Scientist: The target is a Barstar family protein from Halomonas.

Target sequence: MSIQLPQNGVYRLSAQAAESLDATVVPQVVVLNWHKLPVTQWSRDELLDGLARGLNFPDHFGHNWDAAWDCLTELTWQAGEHKIIVLPNTDQSSHDTQAMTTFLNLMGEACEHWKEQGQQLLVLIAWDEGSPVPEWLSGVPVLADE

Starting antibody Fv, numbered sequentially along each chain: VH: QVQLQESGPGLVAPSQSLSITCTVSGFSIKYAMLNWVRQPPGKGLEWLGMIAFTGFTSYNSALKSRLSISKDNSKSQVFLKMNSLHTDDTARYYCARDFYKRGYYWGQGTTLTVSS VL: DIVLTQSPASLSASVGETVTITCRASGNIDDDLAWYQQKQGKSPQLLVYYADDLADGVPSRFSGSGSGTQYSLKINSLQPEDFGSYYCQHLYDFPLTFGGGTKLEIK

This is the structural model for those sequences.
Amino acid sequence: MSIQLPQNGVYRLSAQAAESLDATVVPQVVVLNWHKLPVTQWSRDELLDGLARGLNFPDHFGHNWDAAWDCLTELTWQAGEHKIIVLPNTDQSSHDTQAMTTFLNLMGEACEHWKEQGQQLLVLIAWDEGSPVPEWLSGVPVLADE
Amino acid sequence: QVQLQESGPGLVAPSQSLSITCTVSGFSIKYAMLNWVRQPPGKGLEWLGMIAFTGFTSYNSALKSRLSISKDNSKSQVFLKMNSLHTDDTARYYCARDFYKRGYYWGQGTTLTVSS
Amino acid sequence: DIVLTQSPASLSASVGETVTITCRASGNIDDDLAWYQQKQGKSPQLLVYYADDLADGVPSRFSGSGSGTQYSLKINSLQPEDFGSYYCQHLYDFPLTFGGGTKLEIK
């Protein structure tokens, strides 16, 4: 299956589709890097640690949102590279709405930052299509094939 | 250049409703976290609430039942509505951008007077 | 709700003096603390974020410090333009709150 990647931004999709994306052919992309964050719950500490491990932040990473912003704006890019960061689906009972709100803001602004630098960054939020969408996620656009 | 400009009615009678608009230029409000803060004359700053990129909102606990924040990304506008006004709601009202917990970039504010 | 207790509420000082303003949080805020300066009739302006990082363009005579529940803003060698009001704010957890403010006046 092939898809057209949208402009830089934060999108949501089904957890099933997110798991199959590594095998998906993306036309016109020379280098495609998938960064599935090693997160088991959507909490402040897990999100910050997941970013640090998933994107190889420096050992001196301060484990706060300001430090995460500095690291997200210092990513390195190969010629023609598209980066896709995937936040895997977790049990809803383990999420922290304030942390997720901050995380989504941070990642969206990171996408805009790299768009302005001519680099291709996407962030995908995996969510079970049959589960109720929480208020803090309802405004995240769904990734579509068209 | 980044600019946040508040506009509102200036004078409102008690028990009526307030509607203030923040018009933004110089950045996209799509992913931004936008906040409302007020300052009564001669007093300190009071956080009213925020709207996140996703449309999620959080409000000052004491005022929550009277507040509503919304936005229109296509117009670059954020809206504050407050019901059941009292003279104690007389204040300068600011909109502000939170930049990844790096504190606020502030608008100039607009004054609301609640008076009979 | 986290309450910020700012002290002193009012402070008189002369140009060239060093002053310190404190902000105490009712619970841990993990250095998610900002300081603002507000001159009379103007909007607040960011001085310090994340407890000890200076905002762009802020003179080095300003410094922030602290951790956990105790934070301070220090102003070395006061200049005439430093007189006004100062506020702390936490950005740790909703709802966000401000300190009560400190009015810094010329002696």

All structures and effects of sequence changes discussed here are computed predictions, not measurements.

What does heavy-chain R97Y + light-chain D30P do?

Colleague: It is predicted to be neutral, so the baseline stays. Heavy-chain R97 in CDR-H3 forms a salt bridge with target E109, which tyrosine only grazes. Proline in CDR-L1 gives up the bridge to target R44. Neither charge pair appears essential.

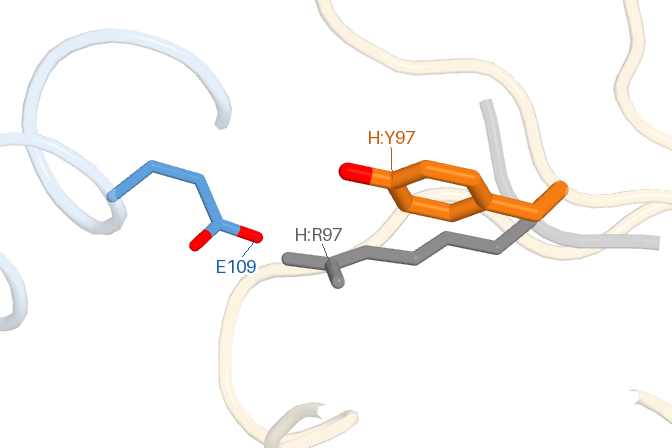
Heavy-chain R97Y beside target E109, with the old side chain gray, the new one orange and target residues blue. Dashes in these pictures mark polar contacts in a single prediction; the text follows the consensus of the predictions, so the two can differ.

Scientist: And heavy-chain R102N + light-chain Y50A?

Colleague: The prediction is again neutral. Asparagine loses the CDR-H3 salt bridges to target D66 and D70. Alanine in CDR-L2 still touches target N64 but cannot keep the hydrogen bond. New contacts may compensate, including one from the heavy-chain Y100 backbone to target D66.

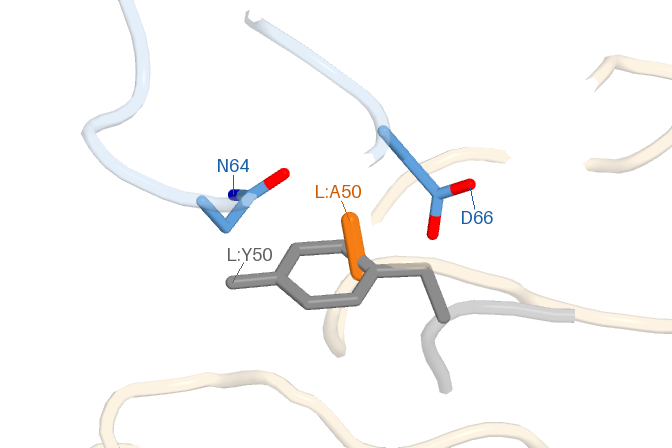
Light-chain Y50A with target N64 and D66.

Scientist: What about heavy-chain R97F + light-chain D93E?

Colleague: This variant scores level with the baseline. A second aromatic replacement gives up the bridge to target E109 at no apparent cost. In CDR-L3, either acid merely brushes target Q98.

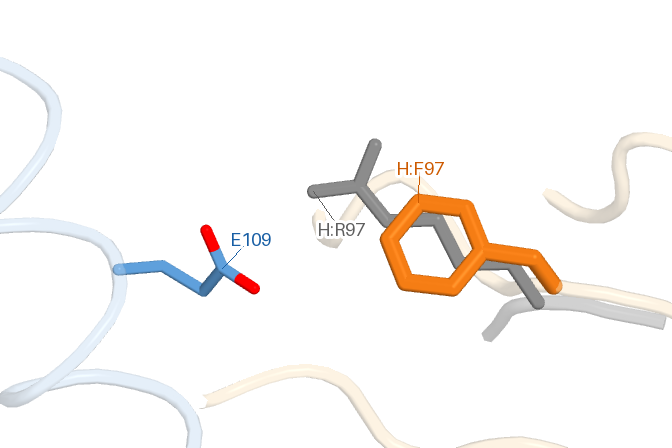
Heavy-chain R97F with target E109.

Scientist: How does heavy-chain T54N + F99I fare?

Colleague: It scores below the baseline. Asparagine in CDR-H2 keeps the hydrogen bond to the target W136 backbone and adds one to target T101, but leaves target G139. Isoleucine in CDR-H3 loses the phenylalanine's contact with target W69, and heavy-chain F56 parts from target W136. Poorer packing against these tryptophans may be the cost, though either replacement could be responsible.

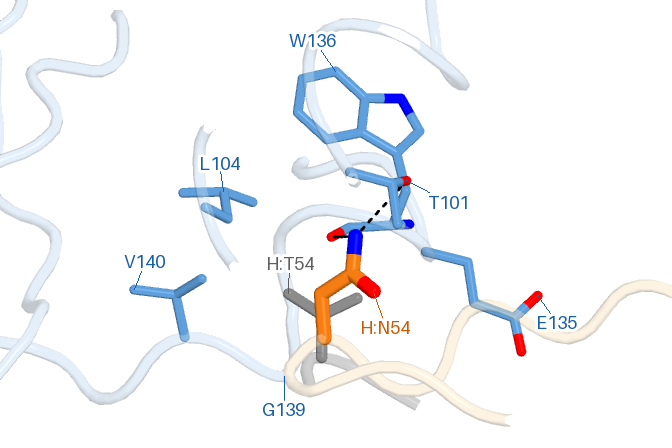
Heavy-chain T54N with target T101, L104, W136, G139 and V140.

Scientist: What happens with heavy-chain Y31P + light-chain D30N?

Colleague: The predicted effect is negative. Heavy-chain Y31 in CDR-H1 hydrogen-bonds to the target V10 backbone and lies against V10 and the helix residues G108, E109 and E112. Proline retains only G108 and E109. The light-chain bridge to target R44 also goes, but that loss was tolerated earlier, making the missing tyrosine the likelier cause.

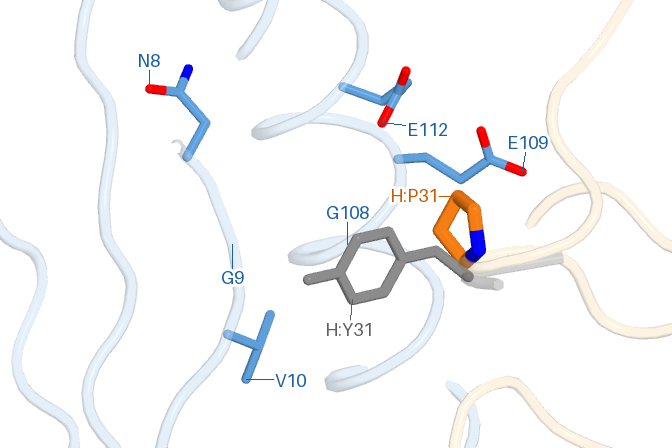
Heavy-chain Y31P with target V10, G108, E109 and E112.

Scientist: And heavy-chain F53L + light-chain D93G?

Colleague: That pair is predicted to be deleterious. The CDR-H2 phenylalanine spans a hydrophobic patch of target V10, L104 and V140, whereas leucine reaches only L104. Light-chain position 93 hardly meets target Q98 before or after, which points toward the heavy-chain change, although glycine could also loosen CDR-L3.

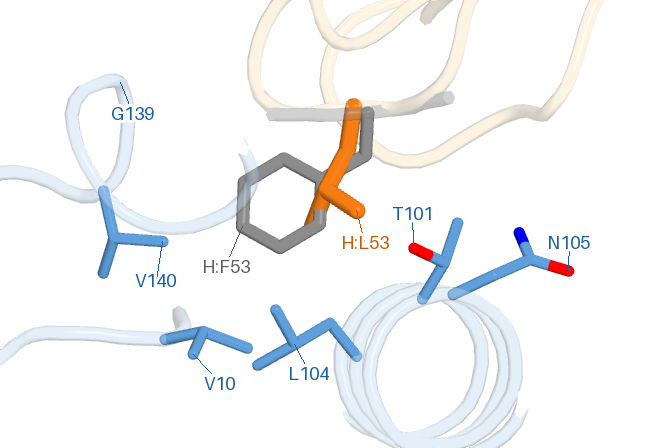
Heavy-chain F53L with target V10, L104 and V140.

Scientist: What comes of heavy-chain F56Y + K101N?

Colleague: It scores above the baseline and takes its place. Tyrosine in CDR-H2 keeps the phenylalanine's contacts with target T97, T101, E135 and W136. In CDR-H3, lysine lay against target W65, while the shorter asparagine hydrogen-bonds to target Q98 and touches T102. Heavy-chain M33 and A52 also gain contact with target T101. A closer fit along this helix may outweigh the light chain's lost bonds to target R44 and N64.

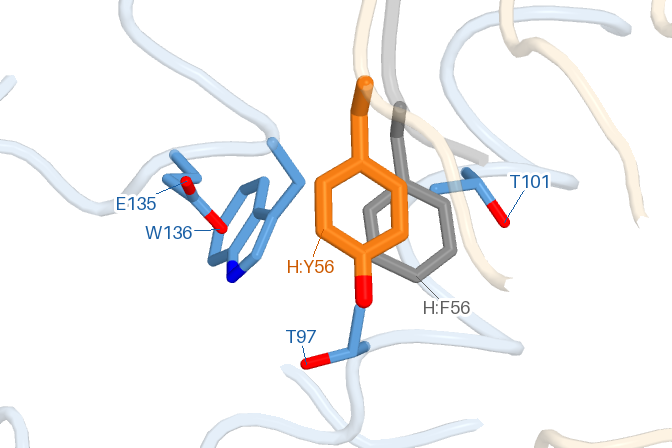
Heavy-chain F56Y with target T97, T101, E135 and W136.

Scientist: From there, what does heavy-chain M33Q + Y56F do?

Colleague: The predicted effect is neutral, so the baseline keeps M33 and Y56. Glutamine in CDR-H1 only skims target T101, T102 and N105, where methionine packed. Restoring phenylalanine preserves the contacts at heavy-chain position 56. That suggests the hydroxyl matters little and K101N contributed more to the gain, though neither is tested alone.

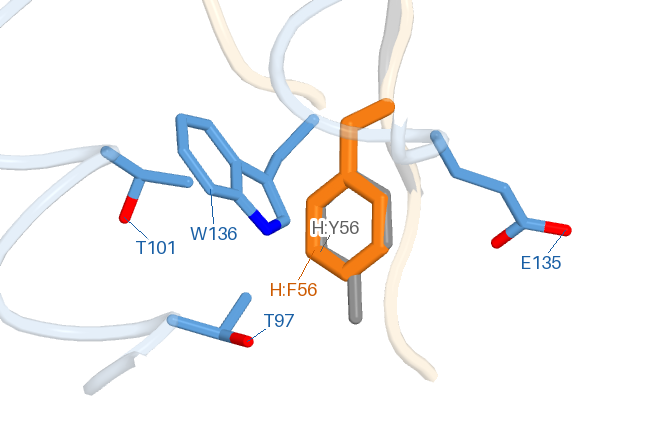
Heavy-chain Y56F with target T97, T101, E135 and W136.

Scientist: How about heavy-chain Y100W + light-chain F94I?

Colleague: It scores about the same as the baseline. Tryptophan in CDR-H3 keeps the tyrosine's contacts with target W65, W69 and L106, extends to D66 and E109, and bonds through its backbone to target N105. However, isoleucine in CDR-L3 loses target T97, and heavy-chain N101 loses its bond to target Q98. Gains and losses may cancel.

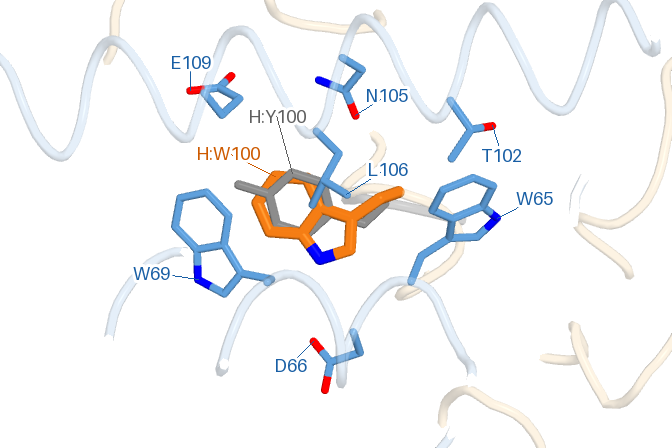
Heavy-chain Y100W with target W65, D66, W69, L106 and E109.

Scientist: And heavy-chain M33E + light-chain L91N?

Colleague: No real change is predicted. Glutamate, like glutamine, gives up the methionine's packing on the target helix. Asparagine in CDR-L3 keeps the backbone hydrogen bond to target Q98 and adds another through its side chain. An extra bond need not help, since polar groups must shed water to form it.

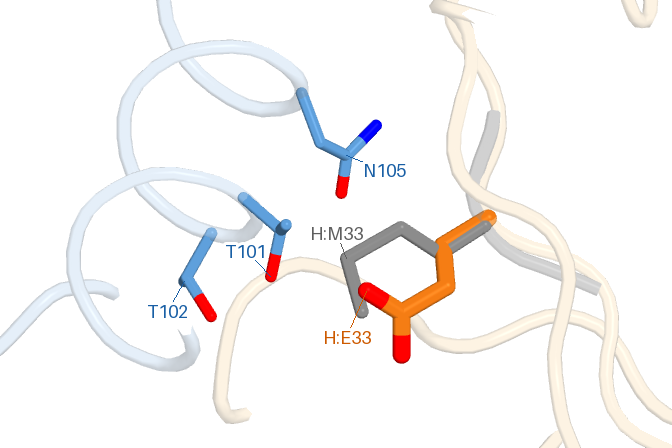
Heavy-chain M33E with target T101, T102 and N105.

Scientist: What about heavy-chain N101Y + light-chain F94Y?

Colleague: This too is predicted to be neutral. The heavy-chain tyrosine preserves a hydrogen bond to target Q98, adds one to T102 and reaches W65, while the light-chain tyrosine keeps Q98 but loses T97. Heavy-chain position 101 seems to accept quite different sizes of side chain that can bond to target Q98.

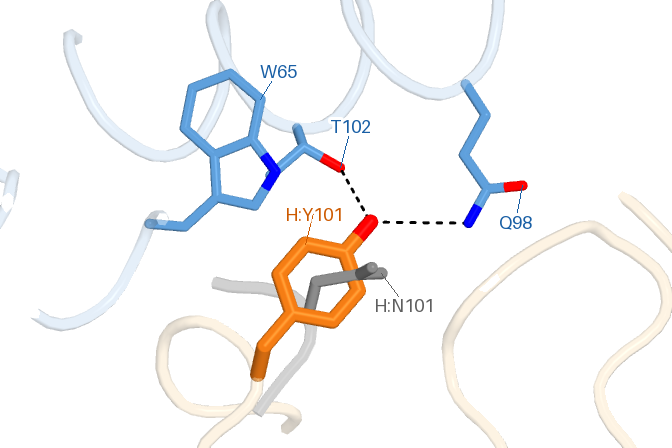
Heavy-chain N101Y with target W65, Q98 and T102.

Scientist: What is the outcome for heavy-chain Y31R + A32R?

Colleague: It scores far below the baseline. The binder can no longer be placed on the target with confidence, so there are no new contacts to interpret. The variant removes the ring lying on target V10, G108 and E112, and puts a bulky, charged residue where alanine sat near target N105 and E109. Either could disrupt the fit.

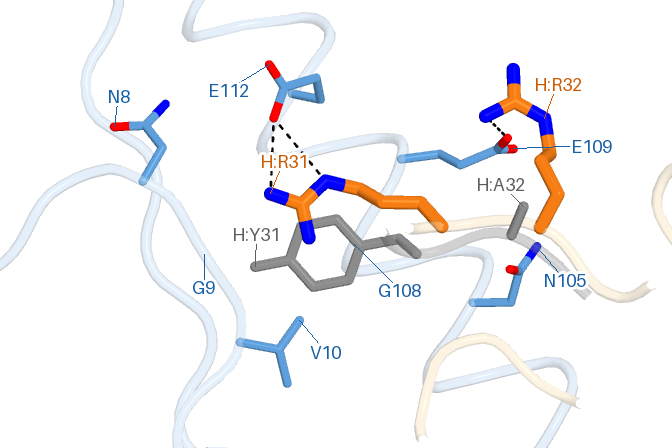
Heavy-chain Y31R + A32R with target V10, N105, G108, E109 and E112.

Scientist: And heavy-chain T54Y + Y56N?

Colleague: The two are neutral together in the prediction. Tyrosine at 54 loses the bond to the target W136 backbone but covers target V10, L104, G139 and V140. Asparagine at 56 retains only target W136, and heavy-chain Y31 shifts off target V10 and G108. The new ring may make up for the lost packing.

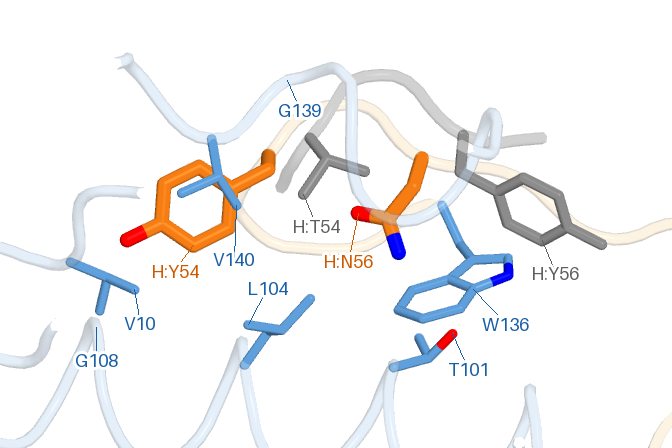
Heavy-chain T54Y + Y56N with target V10, T101, L104, W136, G139 and V140.

Scientist: How does heavy-chain S28R + F53I do?

Colleague: The predicted effect is strongly negative. Serine in CDR-H1 barely meets target E109, and arginine only grazes target E116. Isoleucine keeps target L104 but trades V10 and V140 for N105 and G108, while heavy-chain Y31 also loses target V10. Uncovering that hydrophobic patch may contribute, as with leucine, but the arginine could share the blame.

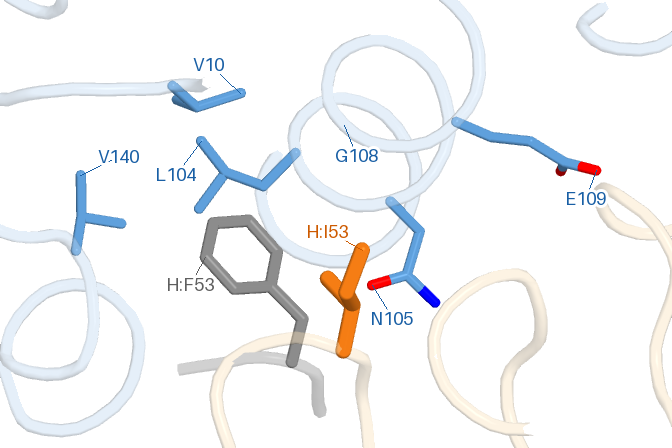
Heavy-chain F53I with target V10, L104, N105, G108 and V140.

Scientist: What about heavy-chain S28K + Y31S?

Colleague: It is predicted to be strongly deleterious. Lysine forms salt bridges with target E112 and E116, and heavy-chain K30 gains one with E112. Yet serine touches only target E109, abandoning the tyrosine's contacts. Heavy-chain F53 also loses target V140, and heavy-chain T54 its bond to target W136. Added charge pairs apparently cannot make up for this disturbed packing.

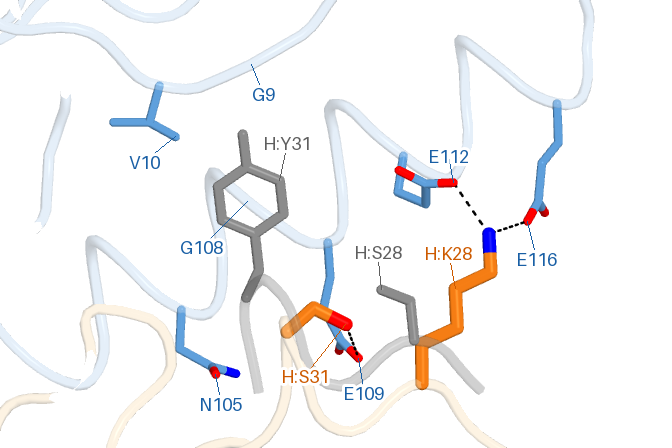
Heavy-chain S28K + Y31S with target V10, G108, E109, E112 and E116.

Scientist: And heavy-chain Y31F + F53S?

Colleague: This variant scores on a par with the baseline. Phenylalanine at 31 loses target V10 but lies along G108, E109 and E112, suggesting that the ring matters more than the hydroxyl. Serine at 53 leaves the hydrophobic patch and hydrogen-bonds to target N105, while heavy-chain T54 picks up target L104. A ring at 53 is therefore not indispensable, and the contacts do not fully explain why this variant fares better than those with leucine or isoleucine.

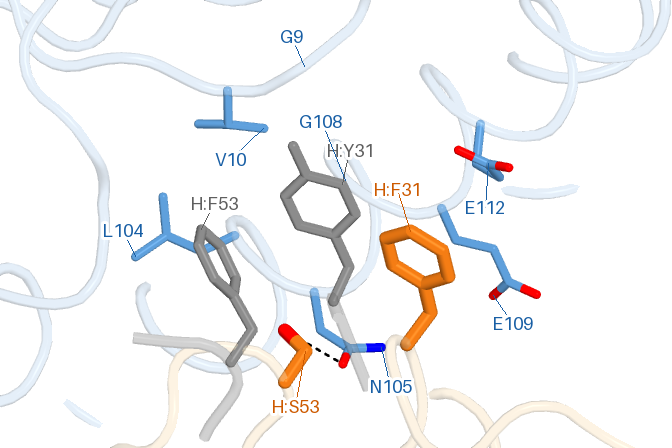
Heavy-chain Y31F + F53S with target V10, L104, N105, G108, E109 and E112.

Scientist: What does heavy-chain T54S + Y100R do?

Colleague: It is predicted to be beneficial and becomes the baseline. Serine keeps the bond to the target W136 backbone and the contact with G139, losing only the packing against W136. Arginine preserves the tyrosine's contacts with target W65, W69 and L106 and adds salt bridges to D66 and E109. Light-chain Y50 also gains a bond to the target D66 backbone. Arginine plausibly suits this site because its long chain can lie against the hydrophobic residues while its tip meets the acids, though its share cannot be separated from the serine's.

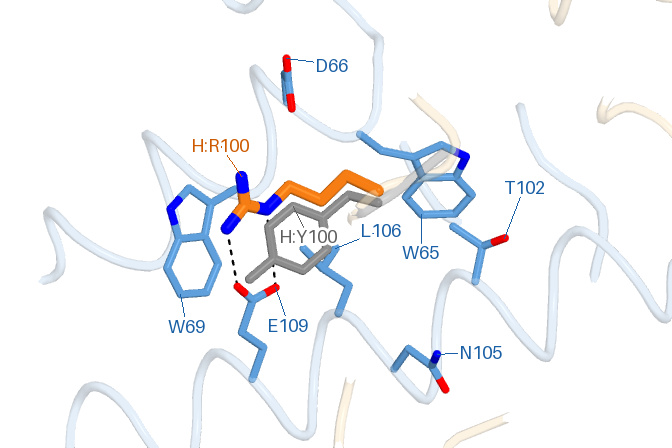
Heavy-chain Y100R with target W65, D66, W69, L106 and E109.

Scientist: Which design is best overall?

Colleague: The one carrying heavy-chain T54S + F56Y + Y100R + K101N, with the light chain unchanged. It scores far above the start, and its interface is confidently predicted.

Final sequence: VH: QVQLQESGPGLVAPSQSLSITCTVSGFSIKYAMLNWVRQPPGKGLEWLGMIAFSGYTSYNSALKSRLSISKDNSKSQVFLKMNSLHTDDTARYYCARDFRNRGYYWGQGTTLTVSS VL: DIVLTQSPASLSASVGETVTITCRASGNIDDDLAWYQQKQGKSPQLLVYYADDLADGVPSRFSGSGSGTQYSLKINSLQPEDFGSYYCQHLYDFPLTFGGGTKLEIK

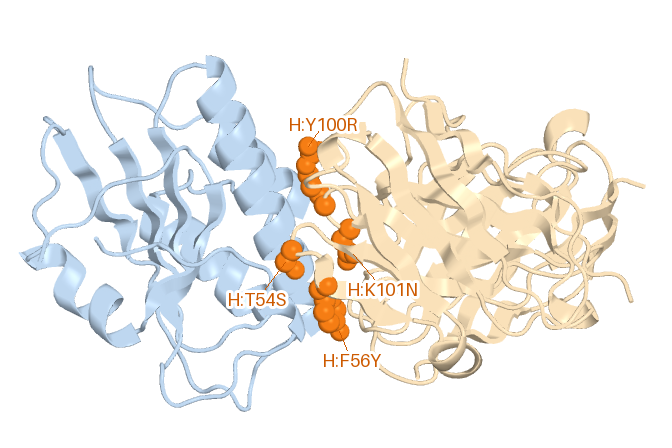
The final complex, with the target pale blue, the binder pale orange and side chains that differ from the start as orange spheres.

Scientist: So what does this target want from a binder?

Colleague: The predictions favor an interface carried mainly by the heavy chain. They favor an aromatic ring at position 31 against target G108, E109 and E112, and arginine at 100, packing on target W65, W69 and L106 while bridging D66 and E109. Position 101 suits a hydrogen-bonding partner for target Q98, such as asparagine or tyrosine.

In CDR-H2, the favored arrangement is phenylalanine at 53 over target V10 and L104, a small hydroxyl residue at 54 bonding to the target W136 backbone, and a ring at 56 across target T97, T101, E135 and W136. Some paired replacements there are tolerated. The light chain supports this through Y50 at target N64 and D66, and L91 and F94 at target Q98, but appears more permissive.

Because every variant combines replacements, the cautions are inferences. The predictions argue against non-aromatic residues at heavy-chain 31 and leucine or isoleucine at 53, and less clearly against basic residues at 28, arginine at 32 and the T54N + F99I pair. Salt bridges alone are a poor guide: several are dispensable, and added ones accompany a predicted gain only where the surrounding packing is largely preserved.